Tuning a minibinder against a PIN family protein

The target is a putative toxin-antitoxin system toxin component of the PIN family, from Bacteroidota.

Target sequence: MRIVIDTNLWISALFSYSLRQRLESIIGNEQIAILASDELLNEVKEVAQRPNLQKYVKPDLAALFLEVLSRRVDLIEVNSEVQVCRDPNDDFLLALCKDGKADLLITGDKDLLIIGAFENTKIVNLSSFEGILSG

Starting minibinder: GNEEVEEAFRDLLDPSNERDVDELLEIARELWEEYASEFDRDKDVVKAVSELLDEIDQDGDERFRRELLEEAINLIVQLLRNSQ

Backbone model:
Amino acid sequence: MRIVIDTNLWISALFSYSLRQRLESIIGNEQIAILASDELLNEVKEVAQRPNLQKYVKPDLAALFLEVLSRRVDLIEVNSEVQVCRDPNDDFLLALCKDGKADLLITGDKDLLIIGAFENTKIVNLSSFEGILSG
Amino acid sequence: GNEEVEEAFRDLLDPSNERDVDELLEIARELWEEYASEFDRDKDVVKAVSELLDEIDQDGDERFRRELLEEAINLIVQLLRNSQ
């Protein structure tokens, strides 16, 4: 099973212990291929390193989480151009799914969830994905 | 002041509150929309709050839903304190 996790969900995991634990459970499941790109990882790292966020995110914890993430993901070179969404960041996620041949895109973004599917990729929220893993 | 807004958010987590998590979430979202623009310097944290509120799944485990709501509200309270 090949998945892409929304950049914003990775970023939110820096601020939420509950969400981070759920993502770490997915990271620990070696039967899941977690797809990313250099662009996605660099955005998460850049946000985590912003000085104004040190009041909200413990730097050592963020660094450890990002190190685990960086070692776990399969890096995809994104070459496709997608112009489906109003938000270019959402188009980039769909391009990553296309070039990475993702089975699922995991997101909380309501605009993406309303689309429901893009080519061979289904778009689901985290709870729905966890239900798929349990079933 | 910010103390009154902080108390409004904290009251959503009061154990005696009879509202279910969907009702609490709606109230939290309405309050957040009213005050989110006041945090121009903390746009990454503002976005994180909004994403946490959006991630609270209506079909999810009640405990996880309440934990995410509590974490989002605690983040908002930190924003209010840090913006003074």
């Amino acid at each position: 099973m090949r998945i892409v996790i929304d950049t914003n969900l990775w970023i939110s995991a820096l601020f939420s212990y509950s969400l981070r634990q759920r993502l770490e459970s997915i990271i620990g499941n070696e039967q899941i291929a977690i797809l990313a790109s250099d662009e996605l990882l660099n955005e998460v790292k850049e946000v985590a390193q912003r000085p104004n966020l040190q009041k909200y995110v413990k730097p050592d914890l963020a660094a450890l989480f990002l190190e685990v993430l960086s070692r776990r993901v399969d890096l995809i070179e994104v070459n496709s151009e997608v112009q489906v969404c109003r938000d270019p960041n959402d188009d980039f996620l769909l391009a990553l799914c296309k070039d990475g041949k993702a089975d699922l895109l995991i997101t909380g973004d309501k605009d993406l969830l309303i689309i429901g599917a893009f080519e061979n990729t289904k778009i689901v929220n985290l709870s729905s994905f966890e239900g798929i893993l349990s079933g | 002041g910010n103390e009154e807004v902080e108390e409004a958010f904290r009251d959503l987590l009061d154990p005696s509150n009879e509202r279910d998590v969907d009702e609490l979430l709606e109230i939290a979202r309405e309050l957040w929309e009213e005050y989110a623009s006041e945090f121009d310097r903390d746009k990454d944290v503002v976005k994180a709050v909004s994403e946490l509120l959006d991630e609270i799944d209506q079909d999810g485990d009640e405990r996880f839903r309440r934990e995410l709501l509590e974490e989002a509200i605690n983040l908002i309270v930190q924003l209010l304190r840090n913006s003074q």

Nothing here was measured: every structure and every effect on binding is a prediction.

The first mutant, p.Glu71Thr + p.Asn82Trp, has far lower predicted affinity than the starting design. Originally, binder Glu71 hydrogen bonds to target Ser16 and the backbone of Tyr17 and Ser18, while binder Asn82 hydrogen bonds to target Tyr56. The mutant has no reliable binding position, and either substitution could be responsible.

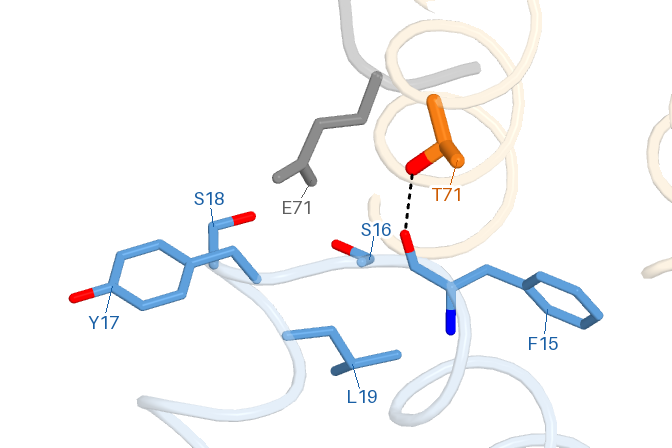
Binder p.Glu71Thr beside target residues Phe15 to Leu19, with the old side chain gray, the new one orange and the target's residues blue. These views use one predicted model apiece and draw its polar contacts as dashes; only those that persist from model to model count as bonds in the text.

The pair p.Glu55Arg + p.Asn82Arg is predicted to be very harmful. It reverses the charge of binder Glu55, which lies against target Leu9, and again replaces Asn82. No dependable complex emerges to show which matters more.

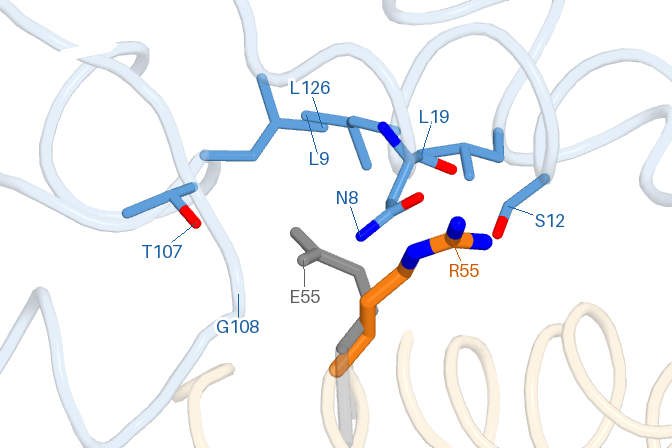
Binder p.Glu55Arg, overlaid on the earlier pose, near target Asn8, Leu9 and Ser12.

With p.Asn82Ala alone, predicted affinity is far lower, and the binder's placement is uncertain. Alanine cannot make the hydrogen bond to target Tyr56. Since small and large replacements both fare badly, asparagine's particular size and polarity probably matter, and its loss could account for both preceding results.

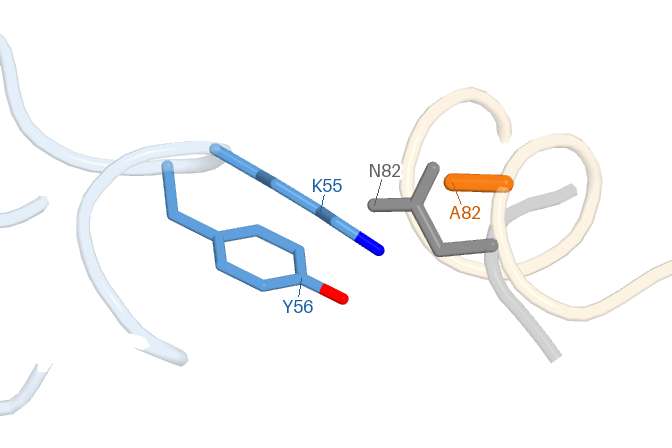
Binder p.Asn82Ala, overlaid on the earlier pose, with target Lys55 and Tyr56.

Combining p.Asp44Leu + p.Glu51Asn leaves predicted affinity about level. Binder Asp44 forms a salt bridge with target Arg50; leucine gives that up but rests against Val47 and Arg50, perhaps compensating with nonpolar contact. Binder Asn51 touches target Asn8 as the glutamate did. The starting design stays in place.

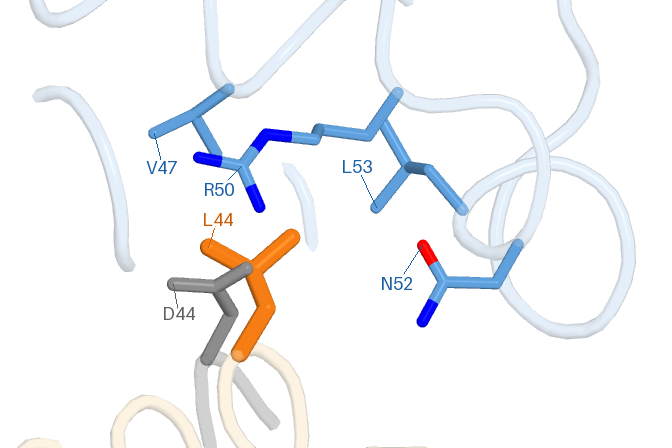
Binder p.Asp44Leu among target Val47, Arg50, Asn52 and Leu53.

For p.Asp57Leu + p.Glu67Tyr, the predicted effect is severely harmful, with no trustworthy binding position. Binder Asp57 hydrogen bonds to target Asn125 and Ser127, which a leucine side chain cannot do, whereas binder Glu67 only grazes target Ser18. That makes Asp57 the more obvious suspect, though the bulky tyrosine is not cleared.

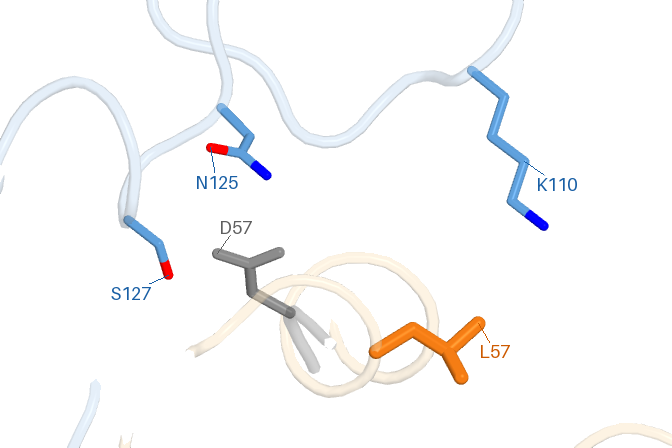
Binder p.Asp57Leu near target Lys110, Asn125 and Ser127.

The substitution p.Glu71Asp is predicted to be harmless, with no clear gain. The shorter acid keeps the hydrogen bonds to target Ser16 and the backbone of Tyr17 and Ser18, and adds one to the Ser18 side chain. Backbone NH groups at the start of a helix generally welcome a carboxylate, which may be why either acid serves. The mutant is not carried forward.

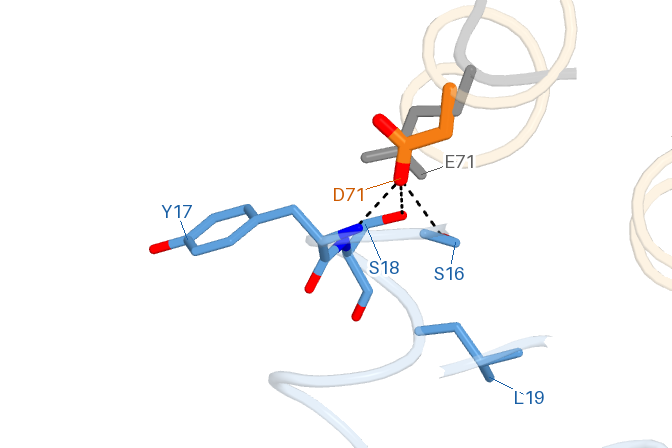
Binder p.Glu71Asp beside target Ser16, Tyr17, Ser18 and Leu19.

Predicted affinity is lower with p.Asp54Ala + p.Leu68Ala. Binder Asp54 only skims target Gly108 and Lys110, and alanine there makes no lasting contact. Binder Leu68 sits against target Leu19, while Ala68 merely brushes Ser18. Losing the leucine pairing is a plausible cause, although the two substitutions are not separated.

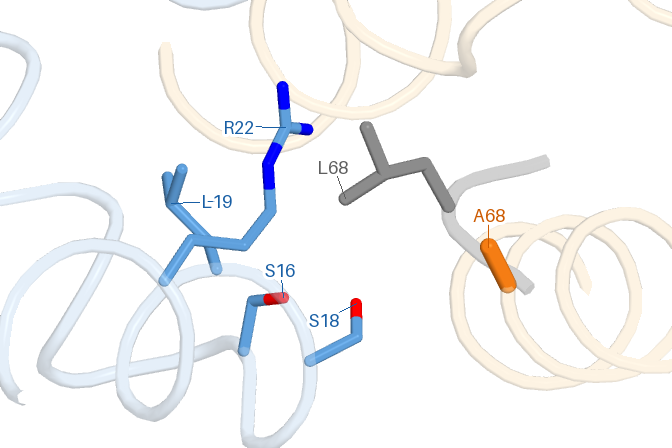
Binder p.Leu68Ala with target Ser16, Ser18, Leu19 and Arg22.

Next, p.Leu75Phe makes little difference to predicted affinity. Like leucine, phenylalanine nestles against target Phe15 and Tyr56, but the binder shifts, and its Val45 loses contact with Tyr56. This aromatic patch seems to accept a larger hydrophobic residue without rewarding it, and Leu75 stays.

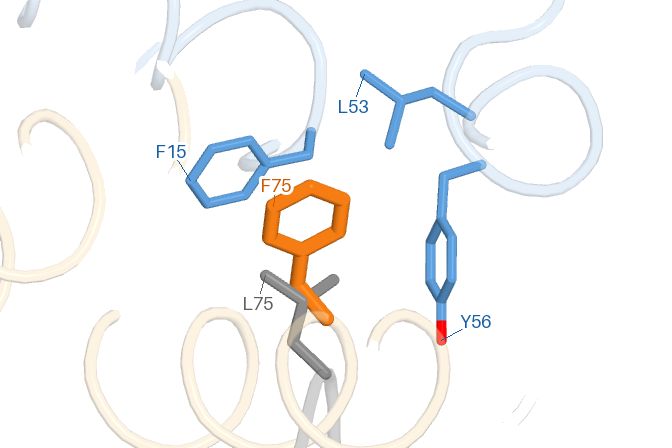
Binder p.Leu75Phe with target Phe15, Leu53 and Tyr56.

The mutant p.Val45Ala + p.Glu71Asp has higher predicted affinity and becomes the best design so far. Binder Val45 touched target Tyr56; alanine touches both Tyr56 and Phe15. Asp71 bonds as it did when tried alone, and binder Asp42 gains a salt bridge to target Lys55. Because p.Glu71Asp was neutral by itself, the gain points to Ala45 or the combination. A smaller side chain may let the helix settle better against the rings.

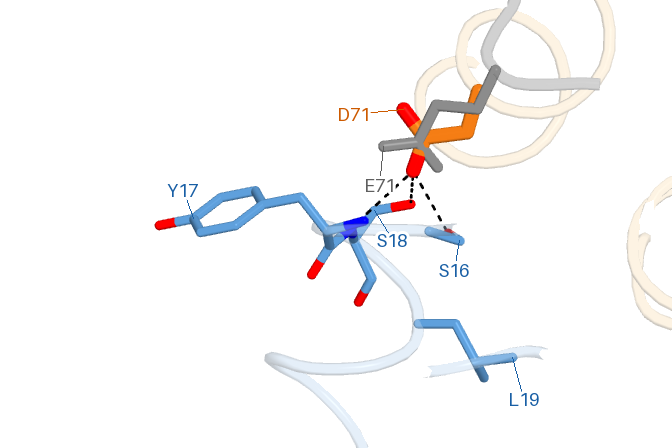
Binder p.Glu71Asp, here paired with p.Val45Ala, beside target Ser16, Tyr17, Ser18 and Leu19.

On this new background, p.Leu52Gln is predicted to be harmful. Both side chains lie against target Ser16, so the contacts do not explain the drop. Possibly burying a polar amide near the target's Phe15 and Leu19 costs more than burying leucine.

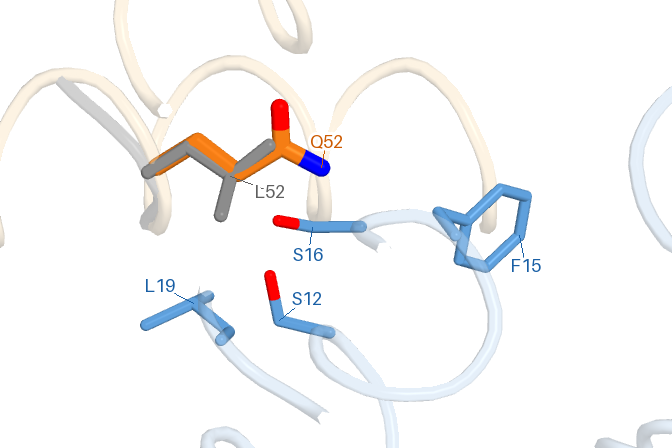
Binder p.Leu52Gln among target Ser12, Phe15, Ser16 and Leu19.

The change p.Phe64Asn is predicted to be helpful, and it joins Ala45 and Asp71 in the best design so far. Asparagine contacts target Arg22 just as phenylalanine did. Nearby, binder Asp59 gains a salt bridge to Arg22 and binder Gln58 hydrogen bonds to the backbone of target Gly108, although binder Asp57 loses its bond to target Asn125. Removing the ring may give this polar region room to rearrange.

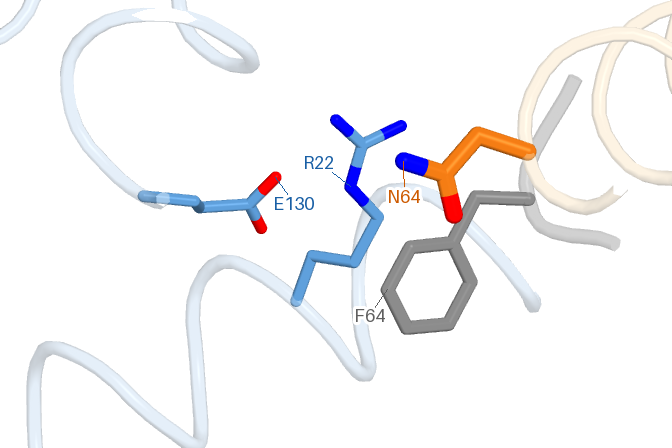
Binder p.Phe64Asn with target Arg22 and Glu130.

With p.Leu79Ile, predicted affinity is essentially unchanged. Both residues press against target Tyr56, suggesting that nonpolar contact matters more here than where the side chain branches. Leu79 is retained.

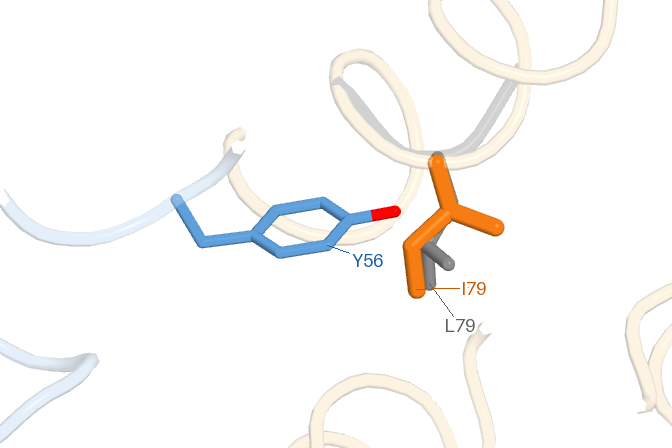
Binder p.Leu79Ile against target Tyr56.

The pair p.Glu51Asn + p.Gly60Asp is predicted to be harmless, but no improvement. In the best design so far, binder Glu51 only grazes target Asn8 and Ser12, and binder Gly60 hardly reaches target Ser127. Asn51 now hydrogen bonds to Ser12, and Asp60 to Ser127. Such bonds may simply replace ones to water, and neither substitution is kept.

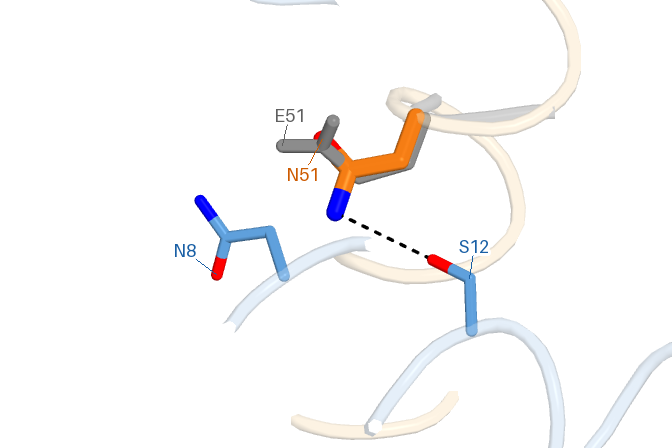
Binder p.Glu51Asn near target Asn8 and Ser12.

By itself, p.Gly60Asp also leaves predicted affinity about the same and is set aside. The loop aspartate again bonds to target Ser127. Comparison with the preceding mutant suggests that Asn51 likewise has little effect.

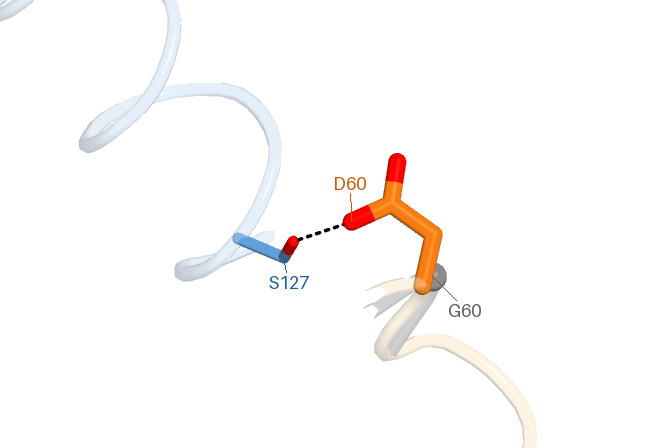
Binder p.Gly60Asp beside target Ser127.

For p.Glu51Asn + p.Leu52Gln, predicted affinity is lower. Binder Asn51 makes only glancing contact with target Asn8 and Ser12. Gln52 trades leucine's firm contact with target Ser16 for faint ones with Ser12, Phe15, Ser16 and Leu19, and binder Gln58 lets go of target Gly108. Since p.Leu52Gln was unfavorable alone and Asn51 appeared in neutral mutants, glutamine is the likelier cause.

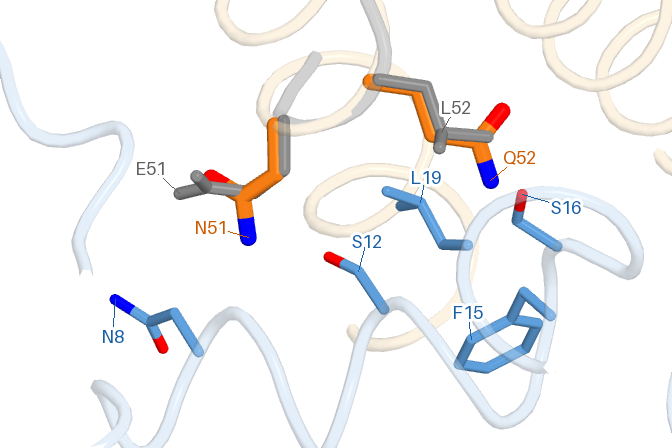
Binder p.Leu52Gln and p.Glu51Asn with target Asn8, Ser12, Phe15, Ser16 and Leu19.

The substitution p.Leu75Glu is predicted to be strongly harmful. Binder Leu75 lies against target Phe15 and Tyr56, and with glutamate no convincing complex is found. Phenylalanine was tolerated here earlier, so the trouble is probably a charge forced against an aromatic surface.

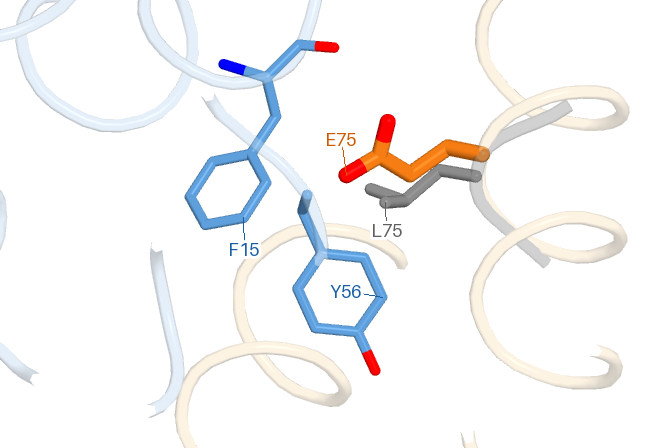
Binder p.Leu75Glu, overlaid on the earlier pose, with target Phe15 and Tyr56.

The best design overall carries p.Val45Ala + p.Phe64Asn + p.Glu71Asp. Its predicted affinity is far higher than that of the starting design, and its interface is modelled with confidence.

Final minibinder: GNEEVEEAFRDLLDPSNERDVDELLEIARELWEEYASEFDRDKDAVKAVSELLDEIDQDGDERNRRELLEDAINLIVQLLRNSQ

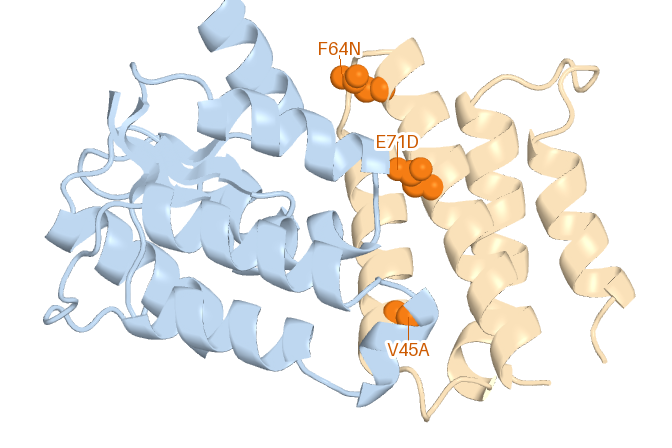
The whole final complex, with the target pale blue, the binder pale orange and the side chains that differ from the start as orange spheres.

The predictions favor a binder that covers target Phe15 and Tyr56 with nonpolar side chains: small ones at binder positions 45 and 48, leucine or phenylalanine at 75, and leucine or isoleucine at 79. They also favor leucine at binder position 52 and, less certainly, at 68.

Around that patch, the modelled interface is polar. An acid at binder position 71 suits target Ser16 to Ser18, and asparagine is preferred to phenylalanine at 64, beside target Arg22. Binder Asp42, Asp44 and Asp59 pair with target Lys55, Arg50 and Arg22, respectively, though the Asp44 bridge appears replaceable. Binder Asn82 is worth keeping, even though in the final model it rests against target Lys55 rather than bonding to Tyr56.

The predictions argue against a charge at binder position 75, glutamine at 52 and replacing Asn82, and they suggest caution about a hydrophobic residue at 57. Extra hydrogen bonds from positions 51 and 60 bring no clear predicted gain.